Student: The target is an EF-hand domain-containing protein from Ruegeria arenilitoris: MAFGKDGPLIKRSIKELLEKAGLEDDGLLDESEFIKILMHASAQRFGMAIELFFGATGIAKKYESQRLSIEHFAEGYYERMNCDDALNPFLSHDWRSIDTTIAMDRHIKESRQIRRRPRQS

The binder is a nanobody, numbered sequentially along its chain, and starts as: QVQLVESGGGLVQAGGSLRLACIASGRTSDIKATAWFRQAPGKEREFVAAIRGVGGRTYYGESVKGRFTISRDNAKNTVYLQMNRLKPEDTAVYFCAAVLTPIYDLSDPSNYDFWGQGTQVTVSS

Backbone model:
Amino acid sequence: MAFGKDGPLIKRSIKELLEKAGLEDDGLLDESEFIKILMHASAQRFGMAIELFFGATGIAKKYESQRLSIEHFAEGYYERMNCDDALNPFLSHDWRSIDTTIAMDRHIKESRQIRRRPRQS
Amino acid sequence: QVQLVESGGGLVQAGGSLRLACIASGRTSDIKATAWFRQAPGKEREFVAAIRGVGGRTYYGESVKGRFTISRDNAKNTVYLQMNRLKPEDTAVYFCAAVLTPIYDLSDPSNYDFWGQGTQVTVSS
């Protein structure tokens, strides 16, 4: 299932999860621009978009927020990707110019390297 | 839409401490970041510290790292700046600022829409 074709599906899935979490979103998930940012931040990976959502709800729970906001996504993204704020798509009006595949690929490689001894080059 | 009032400024001897407070009112739940800036006579406004509304990540100017601590009390809508080991070069008017939209560069004063009137901090030798 291609992520780019699944925009309506990811929106519906996240809305159901938001309702189960008992959080208000103040219309955030109804903003098409936000959904595009989320798809971009996940590097078009459906599972990653869901993981970013769970990260954001965890942030909201930790700080006892009543509303899920774009800042919860910004903080969750920071925790997962360990990126500079300038490279955080949830903190930039010019988010389209951020190449989120670089952070995603580095994150995946670092997870693999933690399980293995460094190679001699 | 947001009003900011600073307090806690004053005169202190070098090596001493002060705690500034920035009390917010109005649309305080919409604040995405709060920061302290300072301006000494004849100098440009300098970034001191900032705290994000969510996550509580803190950011510091190079000249104050390790000496100043920014913190937040959400119940009081107040952001504090604890200033320790004060030096005469810390003498300035300290301003609280807030922004209601997400921004990545918290150190740029042009990114903040709401400002307090400032509080004077004077550090004597």

Where do they meet?

Tutor: The nanobody's CDR loops cover a helical stretch of the target, including Tyr63, Glu71, His72, Glu75 and Tyr78, and a loop carrying Asp85, Ala86 and Leu91. The structures and binding effects are all computed rather than measured, and may be mistaken.

Student: In the binder's CDR2, valine 54 lies against the target's Glu71 and His72. What if it becomes asparagine?

Tutor: That is expected to hurt badly, and no reliable binding pose emerges. A polar amide probably cannot replace valine's nonpolar contact with the helix. We keep the starting design.

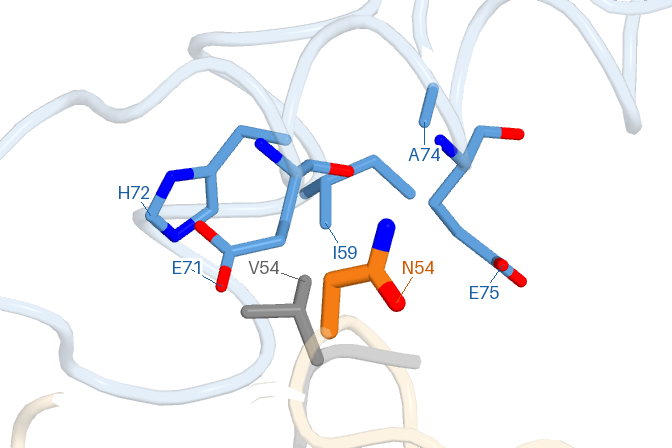
Valine 54 to asparagine, overlaid on the earlier pose near Glu71 and His72, with the old side chain gray, the new one orange and target residues blue. These views use one predicted model apiece and draw its polar contacts as dashes; a bond that most other predictions lack is treated as absent in the text.

Student: Tyrosine 104, in CDR3, rests on the target's Asp85 and Ala86. How does phenylalanine fare?

Tutor: It scores below the start, with an uncertain pose, so tyrosine stays. The missing hydroxyl may suit this polar neighborhood, though no hydrogen bond from it is evident.

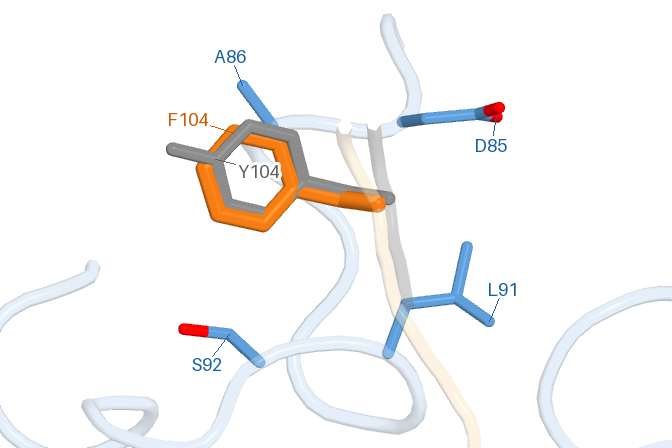
Tyrosine 104 to phenylalanine, with the target's Asp85, Ala86, Leu91 and Ser92.

Student: Glycine 56, in CDR2, has no consistent contact with the target. And glycine 56 to arginine?

Tutor: This mutant scores higher and becomes the best design so far. Arg56 lies along the target's Tyr63 and hydrogen-bonds to it, including through the backbone, while the binder's Gly55 loses its bond there. The added contact seems to outweigh having the target's positive Lys62 nearby.

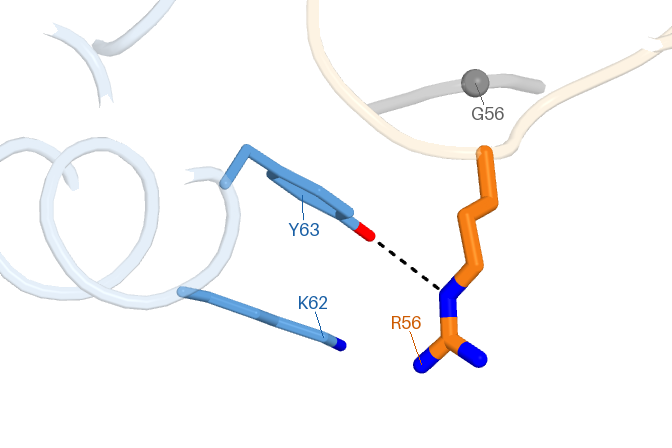
Glycine 56 to arginine, with the target's Lys62 and Tyr63.

Student: The binder's Arg57 forms salt bridges with the target's Glu75 and Asp85 and touches Tyr78, while its Tyr59 hydrogen-bonds to Asp85. What about arginine 57 to tyrosine together with tyrosine 59 to phenylalanine?

Tutor: The pair scores far below the best design so far, without a dependable pose, and is dropped. It removes two partners of Asp85, a plausible cause, but we cannot divide the blame.

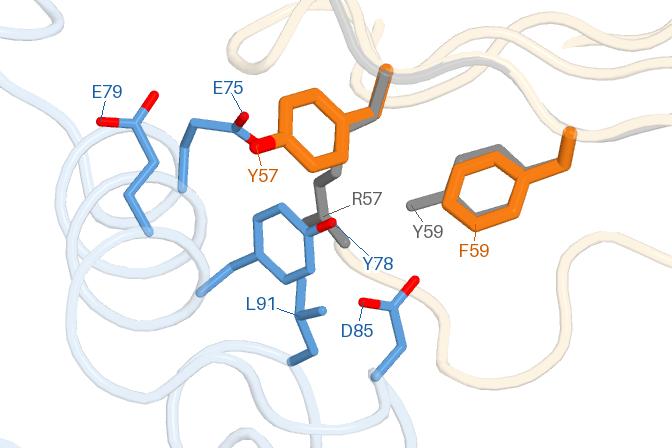
Arginine 57 to tyrosine and tyrosine 59 to phenylalanine, overlaid on the earlier pose near Glu75, Tyr78 and Asp85.

Student: Arginine 52, also in CDR2, makes a salt bridge to the target's Asp85 and leans on Leu91. Suppose it becomes tryptophan?

Tutor: That is expected to hurt greatly, so Arg52 remains. The binder has no convincing placement, perhaps because the bulky, neutral ring cannot pair with aspartate.

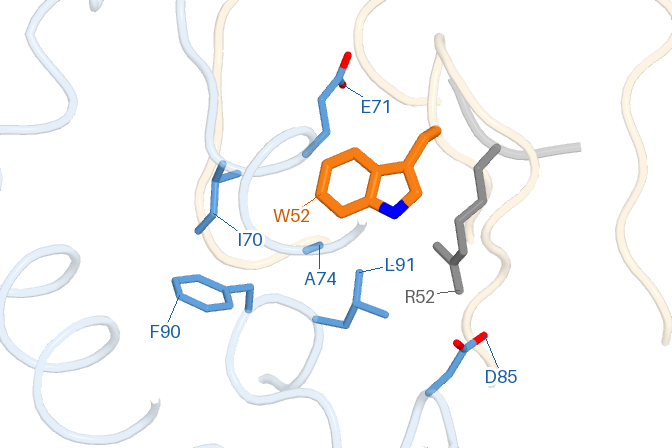
Arginine 52 to tryptophan, with target residues including Asp85 and Leu91.

Student: Neighboring glycine 53 only grazes the target's Glu71. What does lysine do there?

Tutor: It scores about level and is not kept. The binder's Gly55 regains its bond to Tyr63, but the lysine finds no lasting partner. Being near an acid evidently does not guarantee a salt bridge.

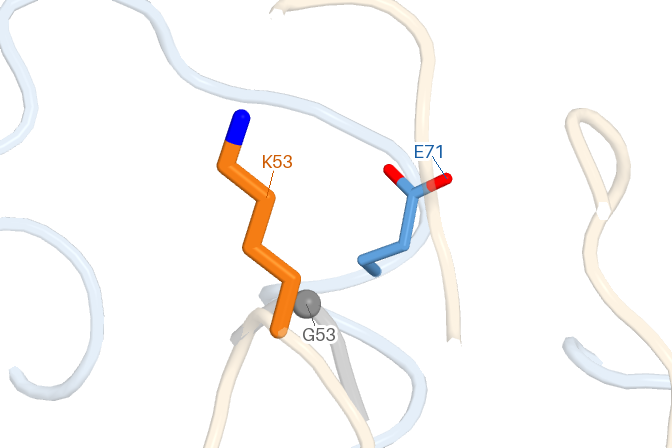
Glycine 53 to lysine, with the target's Glu71.

Student: In CDR3, isoleucine 103 just brushes the target's Leu91. How about glutamine?

Tutor: It is expected to help, and joins Arg56 in the best design so far. Glutamine touches Leu91 just as lightly, so the contacts do not explain the gain.

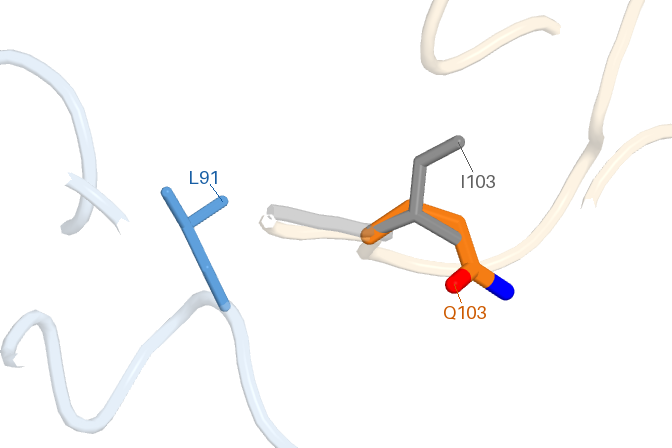
Isoleucine 103 to glutamine, with the target's Leu91.

Student: Proline 102 sits against that same Leu91. What happens with proline 102 to threonine?

Tutor: The mutant scores about the same, so proline stays. Threonine keeps the Leu91 contact and hydrogen-bonds to the target's Glu71, while the binder's Tyr104 reaches Leu91 and Ser92. Losing proline's rigidity may offset those additions.

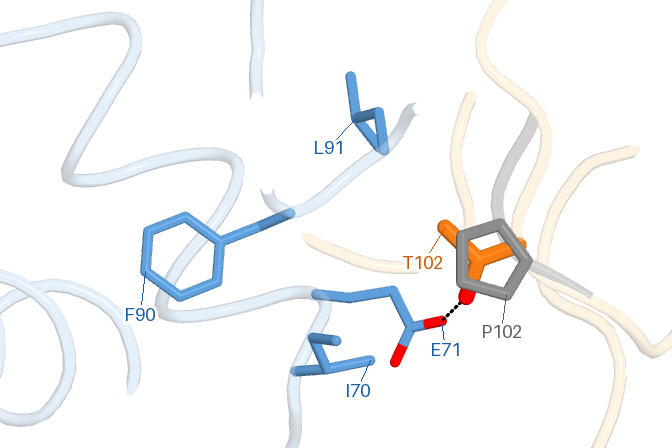
Proline 102 to threonine, with the target's Ile70, Glu71, Phe90 and Leu91.

Student: Arginine 57 still bridges the target's Glu75 and Asp85, beside Tyr78. What if it becomes glutamate?

Tutor: That scores far lower, yields no trustworthy pose and is discarded. A negative charge between two acids probably turns attraction into repulsion.

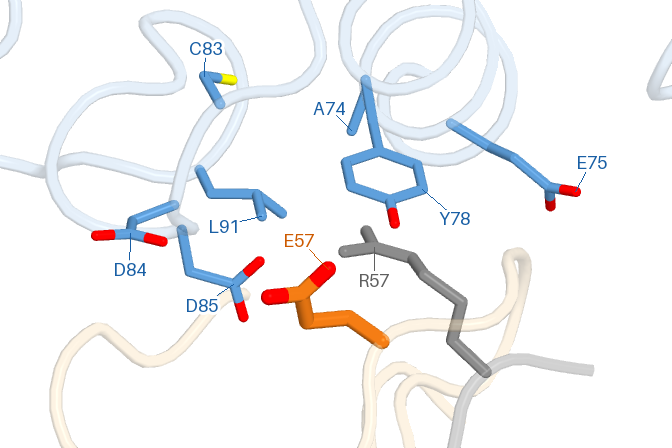
Arginine 57 to glutamate, with target residues including Glu75, Tyr78 and Asp85.

Student: And arginine 56, which rests on the target's Tyr63, to methionine?

Tutor: Little change is expected, and we retain arginine. Methionine only skims Tyr63, which suggests that neither positive charge nor close contact is essential here.

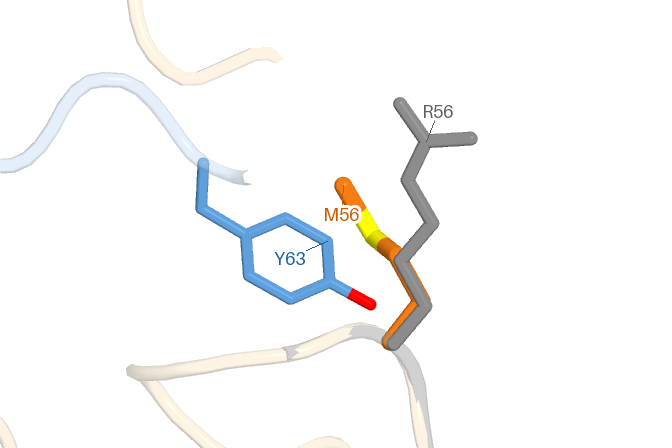
Arginine 56 to methionine, with the target's Tyr63.

Student: Glycine 53 now has no regular partner, and proline 102 touches the target's Leu91. What about glycine 53 to arginine plus proline 102 to threonine?

Tutor: Together they score above the best design so far, and both carry forward. Thr102 again bonds to Glu71 and touches Leu91, and the binder's Tyr104 gains Leu91 and Ser92, while its Arg57 lies less snugly against Glu75. Arg53 makes no stable contact. Threonine alone was neutral, so the gain may come from Arg53 or the combination; the contacts do not settle it.

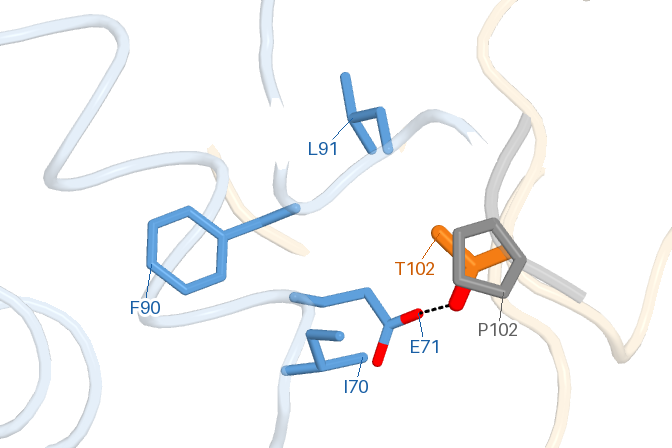
Proline 102 to threonine, with the target's Ile70, Glu71, Phe90 and Leu91.

Student: Arginine 57 retains both salt bridges and its contact with the target's Tyr78. How does glutamine compare?

Tutor: It is expected to hurt and is not adopted. Glutamine still meets Tyr78 but forms neither salt bridge, so the missing charge is the likely cost.

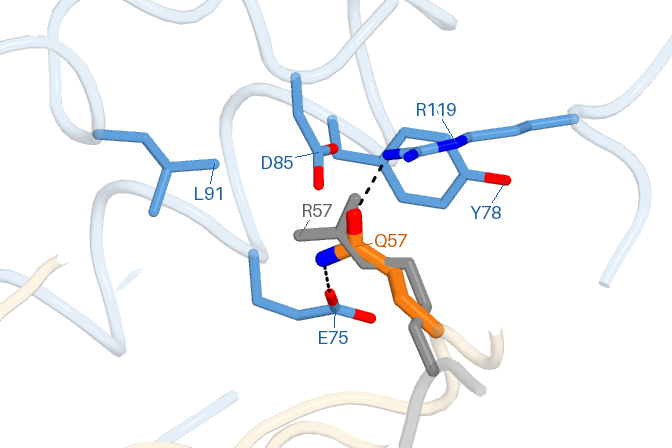
Arginine 57 to glutamine, with target residues including Glu75, Tyr78 and Asp85.

Student: Valine 54 lies against the target's Glu71 and His72. What about isoleucine?

Tutor: That scores higher, giving a new best design so far. Ile54 keeps both contacts and reaches Tyr63, which also gains a hydrogen bond from the binder's framework Arg72, though Arg57 loses its bridge to Glu75. Given asparagine's result, this spot seems to favor nonpolar bulk, with room for an extra carbon.

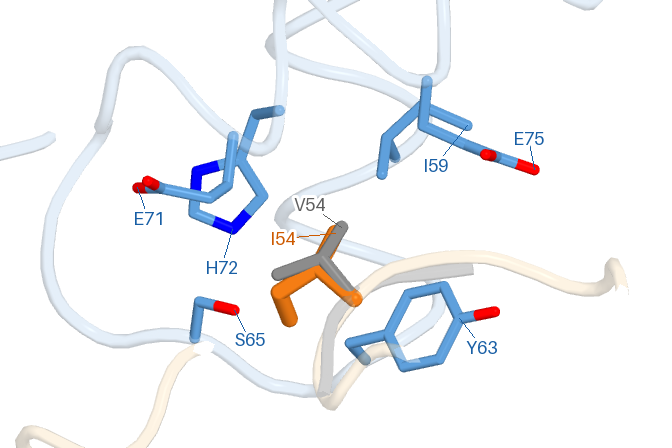
Valine 54 to isoleucine, with target residues including Tyr63, Glu71 and His72.

Student: Arginine 57 now pairs with the target's Asp85 and touches Tyr78. And arginine 57 to lysine?

Tutor: The two score about equally, so arginine stays. Lysine preserves both contacts. Alongside glutamine and glutamate, this suggests that positive charge matters more than the exact side chain.

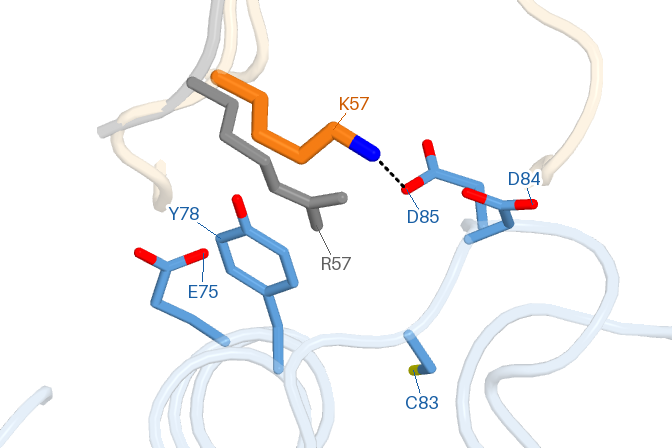
Arginine 57 to lysine, with target residues including Tyr78 and Asp85.

Student: Glycine 55 hydrogen-bonds through its backbone to the target's Tyr63. What does proline do?

Tutor: It is expected to hurt severely, leaves no credible pose and is rejected. Proline lacks a backbone NH and cannot adopt many of glycine's angles, so it may distort CDR2.

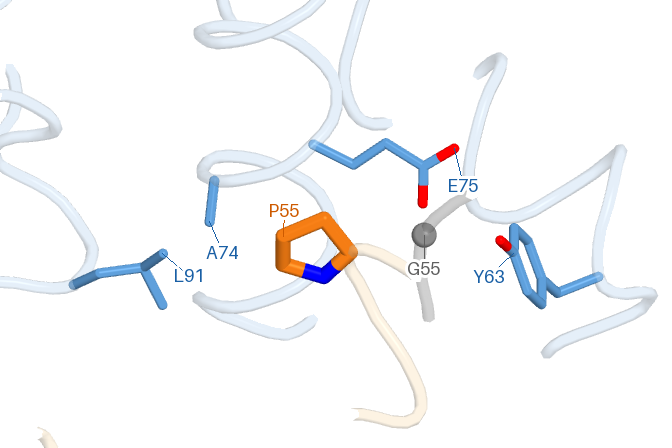
Glycine 55 to proline, with target residues including Tyr63.

Student: Which design comes out best overall?

Tutor: The one with Arg53, Ile54, Arg56, Thr102 and Gln103. It scores far above the start, though its predicted interface is only moderately certain. In it, the binder's Arg56 makes a backbone hydrogen bond to the target's Glu75, and its Lys32, in CDR1, forms a salt bridge with Glu71.

Its sequence is: QVQLVESGGGLVQAGGSLRLACIASGRTSDIKATAWFRQAPGKEREFVAAIRRIGRRTYYGESVKGRFTISRDNAKNTVYLQMNRLKPEDTAVYFCAAVLTTQYDLSDPSNYDFWGQGTQVTVSS

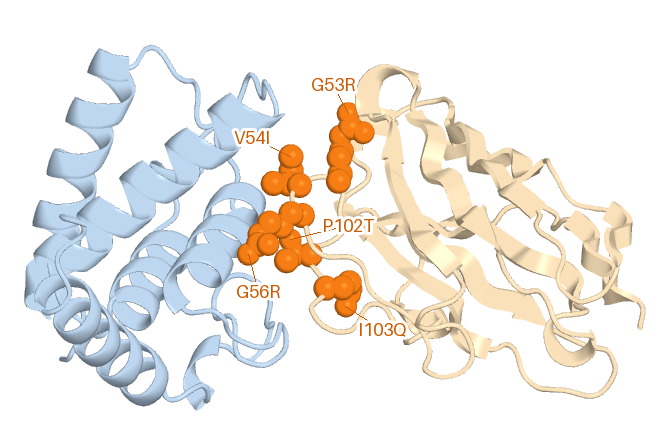
The final complex, with the target pale blue, the binder pale orange and side chains that differ from the start as orange spheres.

Student: So what does this target want from a binder?

Tutor: The predictions favor surrounding the target's Asp85 with Arg52, arginine or lysine at 57, and probably Tyr59. They favor nonpolar isoleucine at binder position 54, against the target's Tyr63, Glu71 and His72, then glycine at 55, and tyrosine at 104 over the target's loop. Arginine or methionine suits 56 and glutamine suits 103, while Thr102 shows a benefit only alongside Arg53. They argue against neutral or acidic residues at 57, tryptophan at 52, asparagine at 54, proline at 55 and removing the hydroxyl at 104.